Editing a minibinder against a bacterial CPCC family cysteine-rich protein

The binder covers a mixed surface on its target, a bacterial CPCC family cysteine-rich protein. The site takes in an arginine-rich loop near the N-terminus, strands carrying hydrophobic and acidic side chains, and a stretch of short helices and loops with exposed histidines.

Target sequence: MGSGRRRRRGRRVSCPCCRHRTLAKRGDYVICPVCFWEDDGSDDLDRVGGPNGDLTLAQARRNYAALGACEEEFRHAVREPHPAERRGTWTRLDQ

Starting binder, 64 residues: QEKITITKLKNSPLYEFKVEKDGYTYTYYGAYDGEDVDDNYIWVPATRIAKGRLRKVNLLVPKQ

Computed backbone of the complex, before any changes:
């Protein structure tokens, strides 16, 4: 009776911009809540003309590192990743 | 500081999720249901209307 209901976990995939596990699936045109990149499934660093307009993935990654969002416009819309959304623990935070 | 205000819409299965941060308010709509994140939170598939388009996001929302 209750099999398979809302217990699905661990199926989260990484946003190509912030790399946190904030997407259910690539290519669904869902905005990552942590960096606000809209994911059309492309991993092309230089692509323009998608849902993010003239913003390339390469620039979005630089913006996230500097500002905490893929563009300055979204600095107040984003949030920190939840611990369950973070990548694994091998991030070199102690360097 | 981030706050979320959750309001059930009248005559609708949808909820309004107002997310406030740094004096800004962002409003999203969705059913209060979704994939588990952990024991306390779910992802709610929600939408925001921006620039005349529906924009999809998975909101991090406390479980009821």
């Amino acid at each position: 009776m209750g099999s398979g209901r809302r217990r699905r976990r661990g199926r989260r995939v990484s946003c190509p911009c912030c790399r946190h596990r904030t997407l259910a699936k690539r290519g669904d045109y869902v905005i990552c809540p942590v960096c606000f990149w809209e994911d059309d499934g492309s991993d092309d660093l230089d692509r323009v003309g998608g849902p993010n307009g003239d913003l390339t993935l390469a620039q979005a990654r630089r913006n996230y590192a500097a500002l905490g969002a893929c563009e300055e416009e979204f600095r107040h819309a984003v949030r920190e990743p939840h611990p369950a959304e973070r990548r694994g623990t091998w991030t070199r935070l102690d360097q | 500081q981030e706050k979320i205000t959750i309001t059930k819409l009248k005559n609708s299965p949808l909820y309004e999720f107002k997310v406030e941060k740094d004096g800004y308010t962002y409003t999203y709509y969705g059913a209060y249901d979704g994939e588990d994140v952990d024991d306390n939170y779910i992802w709610v598939p929600a939408t925001r209307i921006a620039k005349g388009r529906l924009r999809k996001v998975n909101l991090l929302v406390p479980k009821q």

At the outset, the binder's sixth strand pairs with the target backbone at Ile31, its fourth strand lies by the arginine-rich loop, and its third strand presents tyrosines to target His76. All structures here are computed, so every effect on binding is a prediction and not a measurement. Each step edits the working design, the best so far, and is compared with it.

Step 1 is W43Y, and predicted binding is about unchanged. On the binder's fifth strand, Trp43 rests against target Arg12, Thr22, Leu23 and Ala24 and hydrogen bonds to Glu85. Tyrosine gives up the Thr22 to Ala24 stretch but keeps Arg12 and the hydrogen bond, which appears to suffice in this setting. The working design keeps tryptophan.

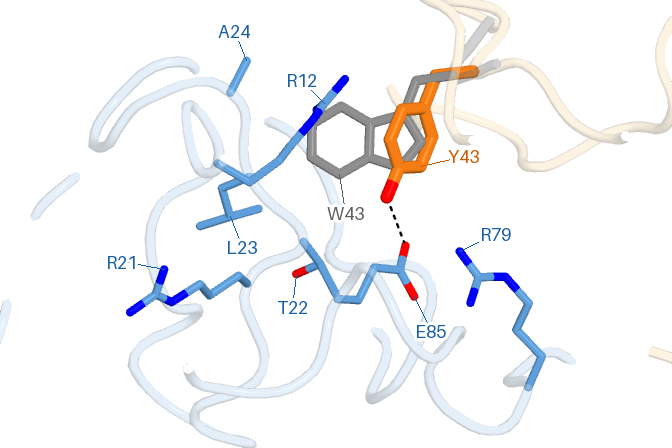
W43Y near target Arg12, Thr22, Leu23, Ala24 and Glu85, with the old side chain gray, the new one orange and target residues blue. Dashes in these pictures mark polar contacts in a single prediction; some don't hold up in repeat predictions, and the text doesn't count them.

Step 2, D36E, has a negative predicted effect. Asp36, on the binder's fourth strand, lies against target Arg9, whereas glutamate only grazes Arg8 and Arg12. The charge is the same, so the longer side chain may simply fit this basic loop less well. Asp36 stays.

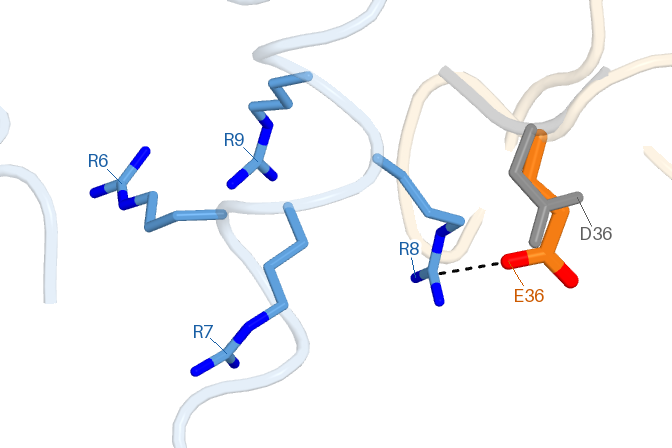
D36E beside target Arg6, Arg7, Arg8 and Arg9.

With N58P in step 3, the design is predicted to bind much more tightly. Asn58, on the binder's sixth strand, only skims the target, while proline settles against target Val30 and Pro33. Its nonpolar ring plausibly suits this hydrophobic patch and may steady the backbone. Binder Val57 also gains contact with target Ile31, and binder Trp43 trades target Thr22, Leu23 and Ala24 for Gly10. N58P enters the working design.

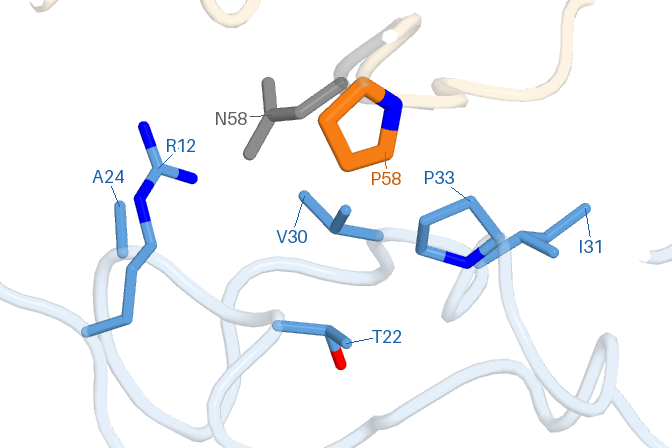
N58P with target Val30, Ile31 and Pro33.

Step 4 applies W43Y to this new background, and the predicted effect is strongly negative. Tyrosine retains target Arg12 and the Glu85 hydrogen bond but misses Gly10. Binder Glu35 and Asp36 also lose packing against target Gly10 and Arg8, respectively. The larger indole ring may now help hold that loop against the binder. The edit is dropped.

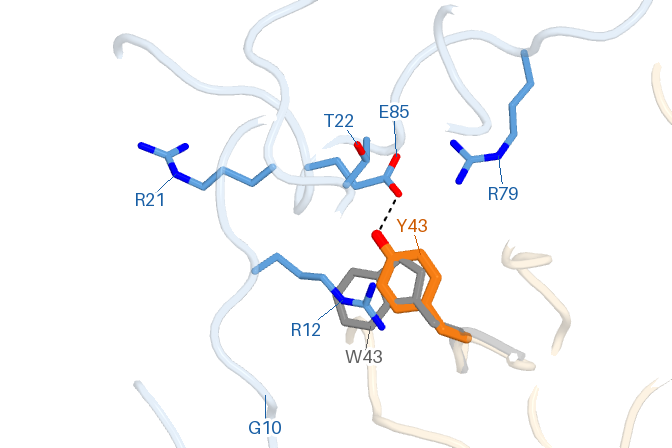
W43Y with target Gly10, Arg12 and Glu85.

Step 5, Y26L/D33E, is expected to reduce affinity greatly. Tyr26, on the binder's third strand, covers target His76 and Ala77. Leucine reaches only Ala77, and binder Asp22 loses its hydrogen bond to His76. Binder loop position 33 makes no lasting contact with either side chain. That casts suspicion on Y26L, though this pair cannot separate the edits. Neither is kept.

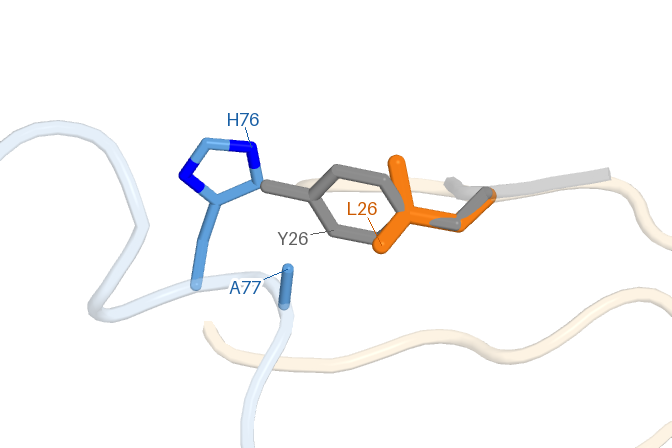
Y26L beside target His76 and Ala77.

Y24K, in step 6, makes the design less likely to bind, by the model. Both side chains touch target His76 from the binder's third strand, although an aromatic ring could offer histidine a broader face. Farther away, binder Asp36 loses a backbone hydrogen bond with target Gly10. The local contacts do not clearly explain the decline, and Tyr24 stays.

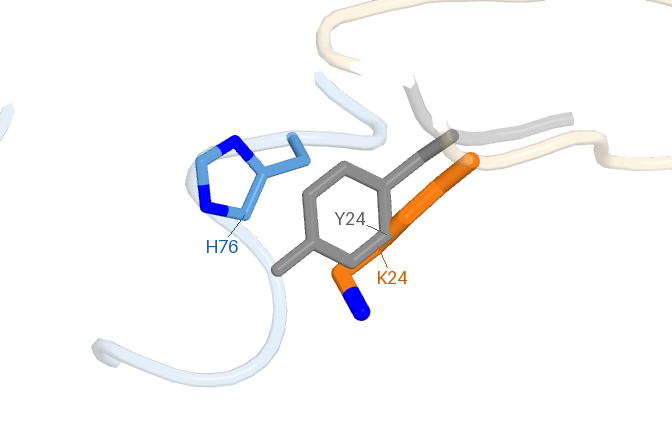
Y24K next to target His76.

Step 7 introduces E35L, and the variant is predicted to bind far more weakly. In the working design, Glu35 on the fourth strand touches target Gly10 and forms a salt bridge with Arg12. Leucine meets target Ala24 instead, and binder Asp36 and Trp43 lose their links to Gly10. Removing an acid from beside so basic a loop probably loosens the whole region. Glu35 is retained.

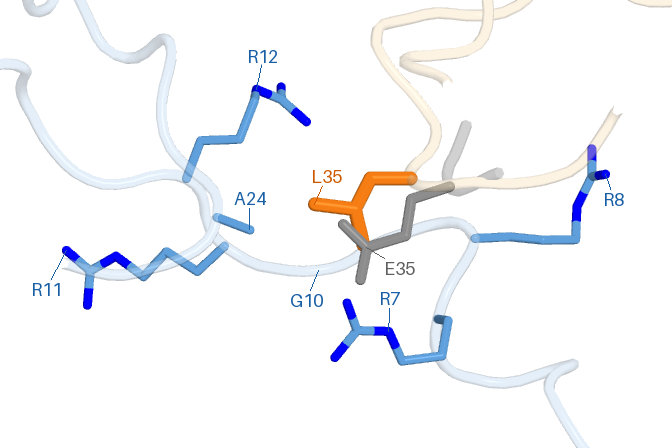
E35L among target Arg8, Gly10, Arg12 and Ala24.

For E2Q/W43Y, step 8, the predicted effect is negative. Glu2, in the binder's N-terminal loop, has no persistent partner, and glutamine just brushes target Val78 and Arg79. Binder Tyr43 again lacks the contact with target Gly10. The penalty is smaller than for W43Y alone in step 4, suggesting that Gln2 offsets some of it. The pair is set aside.

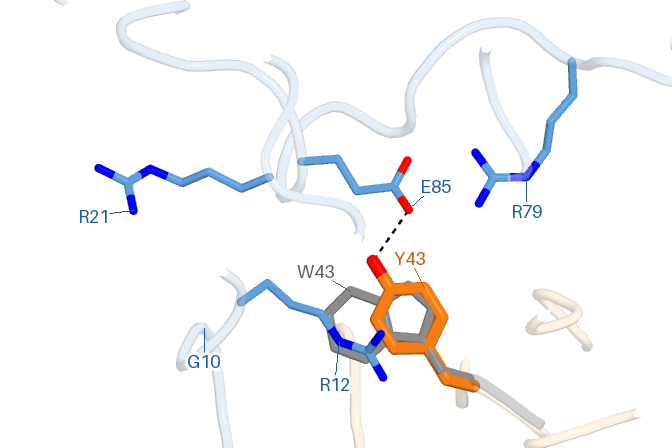
W43Y near target Gly10, Arg12, Arg79 and Glu85.

Step 9, E2Q/V37L, is expected to enhance affinity. Binder Gln2 now hydrogen bonds to the backbone of target Ala77 and Val78 and leans on Arg79; unlike glutamate, its amide can donate hydrogen bonds. On the fourth strand, the longer Leu37 keeps valine's contact with target His82 and extends to Ala84, while binder Asp38 loses its hydrogen bond to His82. Either edit could supply the gain, and both join N58P in the working design.

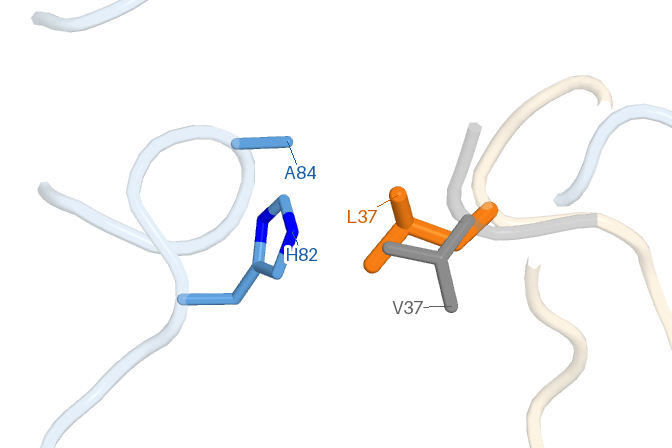
V37L with target His82 and Ala84.

Step 10 makes W43Y in the updated design, which is then predicted to bind more weakly. Tyrosine holds target Arg12 and Glu85 but not Gly10, and binder Gln2 loses its hydrogen bond to target Ala77. A new contact between binder Tyr41 and target His82 apparently does not compensate. Trp43 remains.

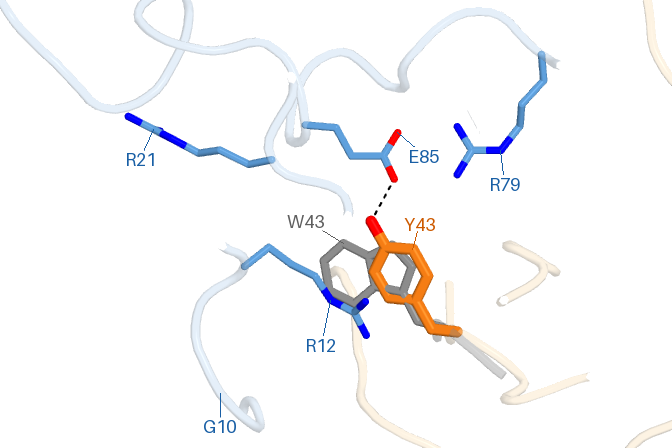
W43Y alongside target Gly10, Arg12 and Glu85.

In step 11, Y26L alone has a strongly negative predicted effect. Leucine keeps target Ala77 and loses His76, while binder Trp43 slips away from target Gly10. The edit is therefore costly without D33E, perhaps in part because a short, branched side chain cannot span this helical surface as tyrosine does. It is discarded.

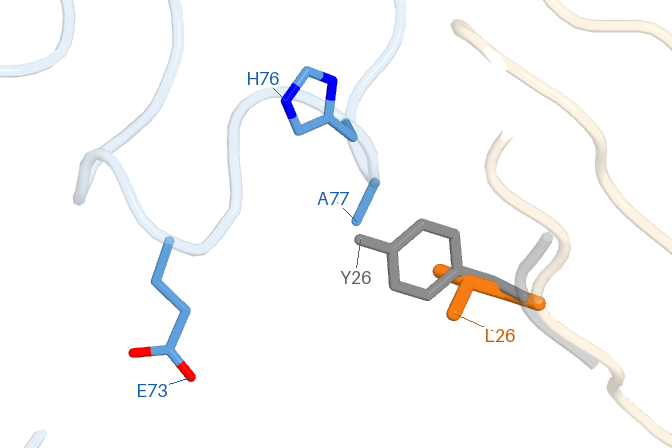
Y26L near target Glu73, His76 and Ala77.

Step 12 combines Y26E/V57S, leaving the design much less likely to bind, by the model. Binder Glu26 touches target Ala77 but not His76. On the sixth strand, Val57 nestles among target Ile31, Pro33 and Phe36, and serine replaces that packing with a hydrogen bond to the Ile31 backbone. Both edits remove nonpolar surface from the interface, so either could be responsible. Neither is carried forward.

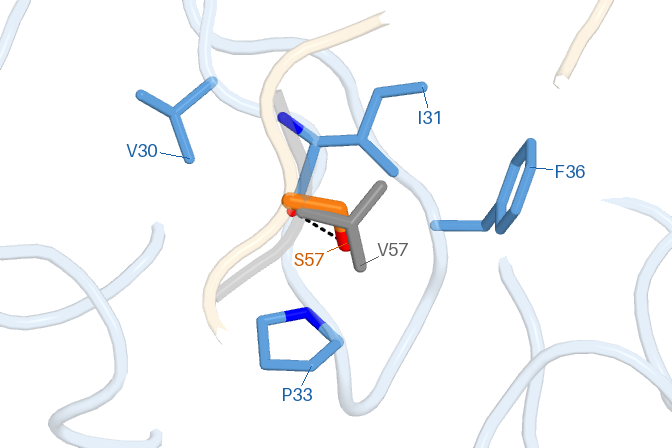
V57S with target Val30, Ile31, Pro33 and Phe36.

Y24K returns in step 13, and the predicted effect is neutral. Lysine contacts target His76 as tyrosine does, and this time no contact is lost elsewhere. Together with step 6, this suggests that the ring at binder position 24 is dispensable in some backgrounds, with no advantage to lysine. The working design is unchanged.

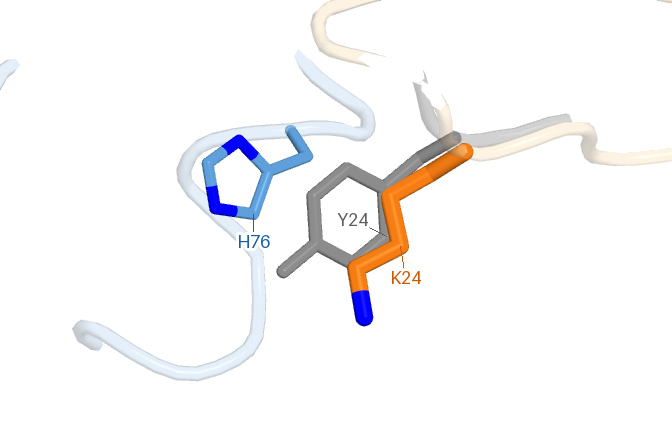
Y24K beside target His76.

Step 14, Y32F/W43Y, is expected to reduce affinity. Binder loop residue 32 has no stable contact with the target, with or without its hydroxyl. Tyr43 misses target Gly10, and binder Gln2, Lys21 and Asp22 lose hydrogen bonds to the target's His76 to Val78 stretch, though new contacts form elsewhere. The outcome resembles W43Y alone, so Y32F has no evident effect of its own. Both edits are dropped.

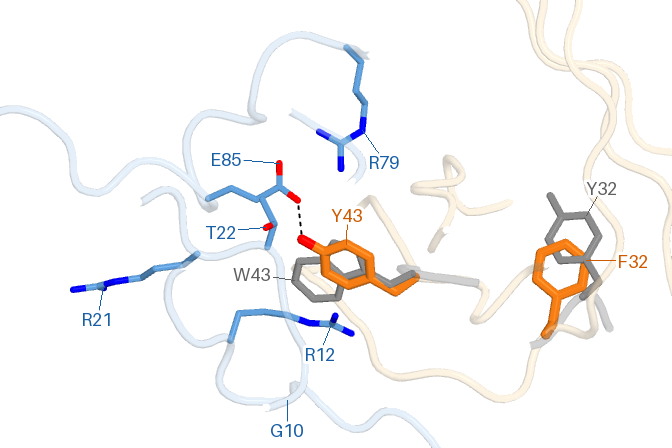
Y32F/W43Y with target Gly10, Arg12 and Glu85.

With V19I, step 15, the binder is predicted to bind more weakly. Neither valine nor isoleucine engages the target from this position on the second strand, but binder Gln2 loses its hydrogen bond to target Ala77 and its contact with Arg79. The extra bulk may shift the binder's N-terminus, an indirect explanation that remains uncertain. Val19 stays.

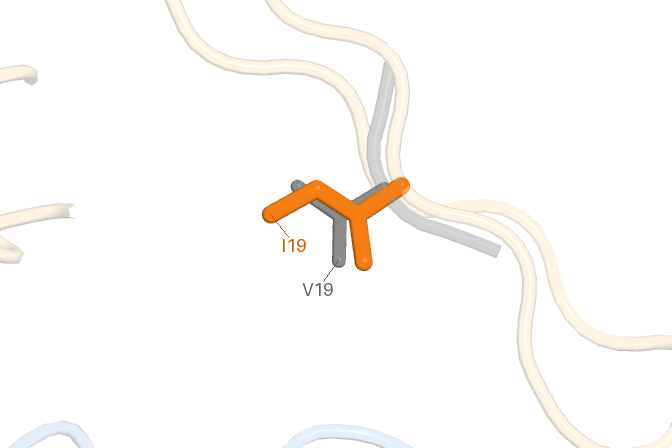
V19I, with no target residue close enough to be drawn.

Step 16 is P58V, and its predicted effect is large and negative. Binder Pro58 sits snugly on target Val30 and Pro33, where valine makes only glancing contact, and neighboring binder Val57 loses target Phe36. Since asparagine and valine both fall well short, proline's shape and backbone constraint probably matter beyond hydrophobicity alone. Proline is kept.

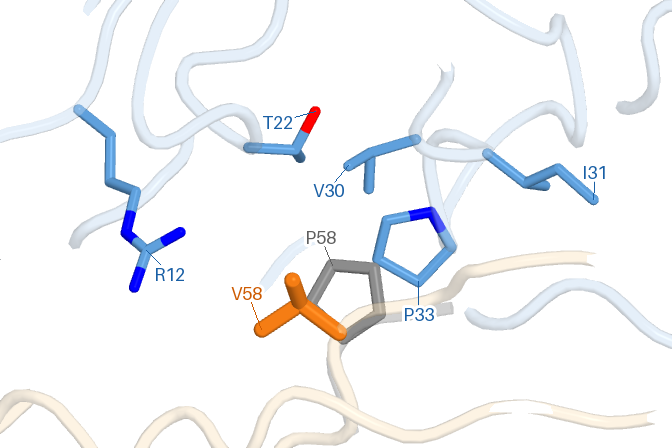
P58V beside target Val30, Ile31 and Pro33.

After V57R in step 17, the design is far less likely to bind, by the model. The variant cannot be placed reliably on the target, so its contacts are unknown. Binder Val57 occupies a hydrophobic patch formed by target Ile31, Pro33 and Phe36, where a long, charged side chain would presumably be crowded and poorly solvated. The edit is rejected.

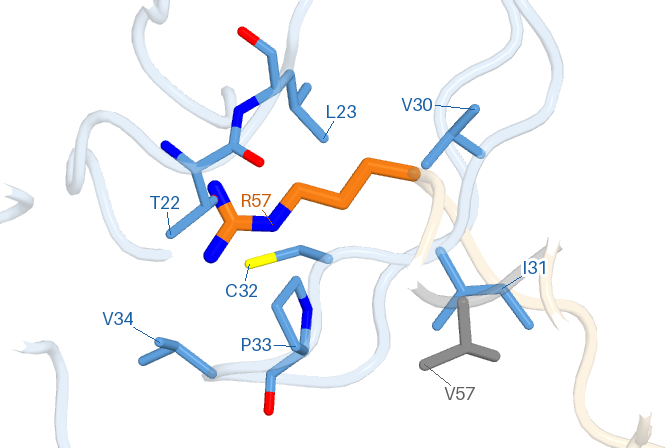
V57R laid onto the earlier design's pose, near target Val30, Ile31, Cys32 and Pro33.

Step 18, Y26F, is expected to reduce affinity sharply. Phenylalanine still touches target His76 and Ala77. Elsewhere, binder Lys51 and Arg53 lose their salt bridges to target Glu73 and Glu38, and binder Trp43 leaves target Gly10. The tyrosine hydroxyl seems to matter, but it shows no hydrogen bond to the target, and the local contacts do not explain why. Tyr26 stays.

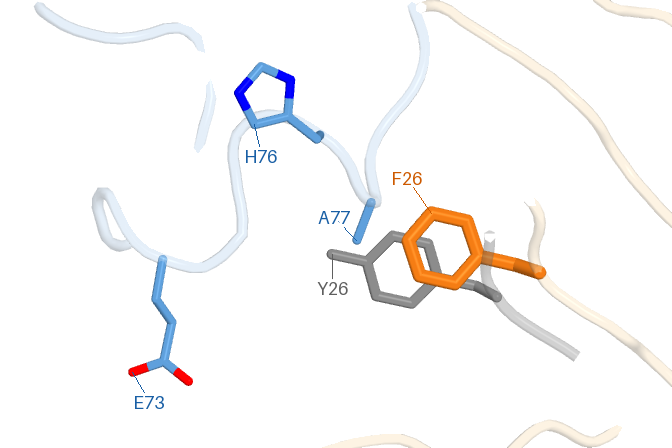
Y26F with target Glu73, His76 and Ala77.

Step 19 pairs Y26L/V57A, giving a variant predicted to bind much more weakly. Binder Leu26 again loses target His76, and Ala57 only brushes target Ile31, apparently too small to fill valine's place. Binder Pro58 also parts from target Pro33. Y26L alone already carries a large penalty, so the share due to V57A is unknown. Neither edit is kept.

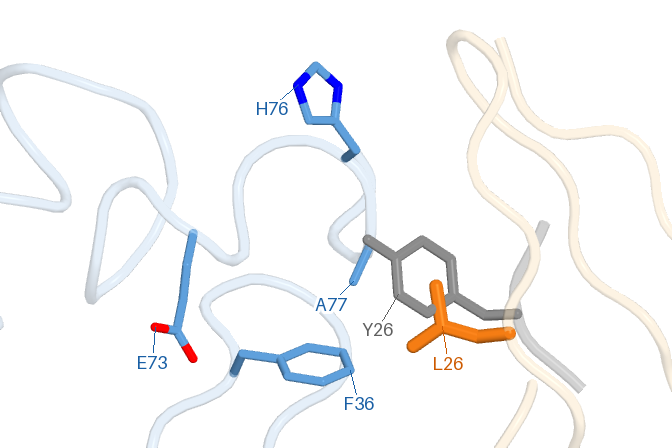
Y26L with target Phe36, Glu73, His76 and Ala77.

The best design overall is the one from step 9, carrying E2Q/V37L/N58P. It is predicted to bind much more tightly than the start, and its interface is modeled with confidence.

Final sequence: QQKITITKLKNSPLYEFKVEKDGYTYTYYGAYDGEDLDDNYIWVPATRIAKGRLRKVPLLVPKQ

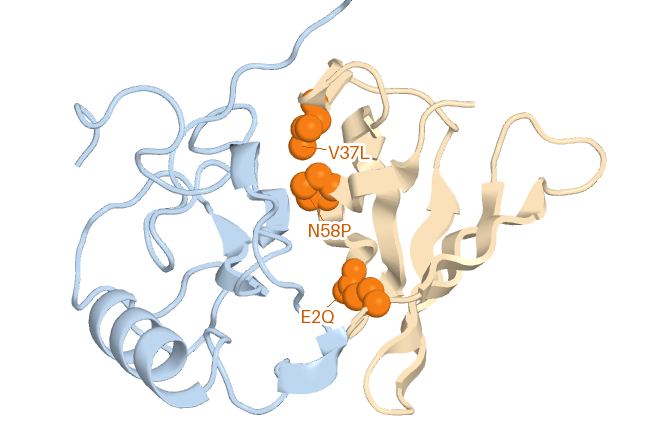
The whole final complex, with the target pale blue, the binder pale orange and the side chains of E2Q/V37L/N58P as orange spheres.

Against this target, the predictions favor a strand that pairs with the backbone of target Ile31, here through binder Lys56, followed by compact nonpolar side chains. Valine at binder position 57 fits target Ile31, Pro33 and Phe36, and proline at 58, the clearest single gain, fits Val30 and Pro33. Around this core they favor complementary charge: binder Glu35 and Asp39 face the target's arginine-rich loop, Asp36 bonds to its backbone, and binder Lys51, Arg53 and Arg55 meet target Glu73 and Glu38. Of these charged positions, only 35 and 36 are tested by edits.

They also favor tyrosine specifically at binder position 26, over target His76 and Ala77, and, once Pro58 is present, tryptophan at 43 to span target Gly10, Arg12 and Glu85. Binder Gln2 and Leu37 are favored as a pair, offering an amide to the target backbone at Ala77 and Val78 and a longer hydrophobic side chain to His82 and Ala84. The predictions argue against arginine at binder position 57, replacing Pro58, trading the acid at 35 for leucine, and assuming that conservative edits are harmless, since Y26F, D36E and V19I each lower predicted affinity.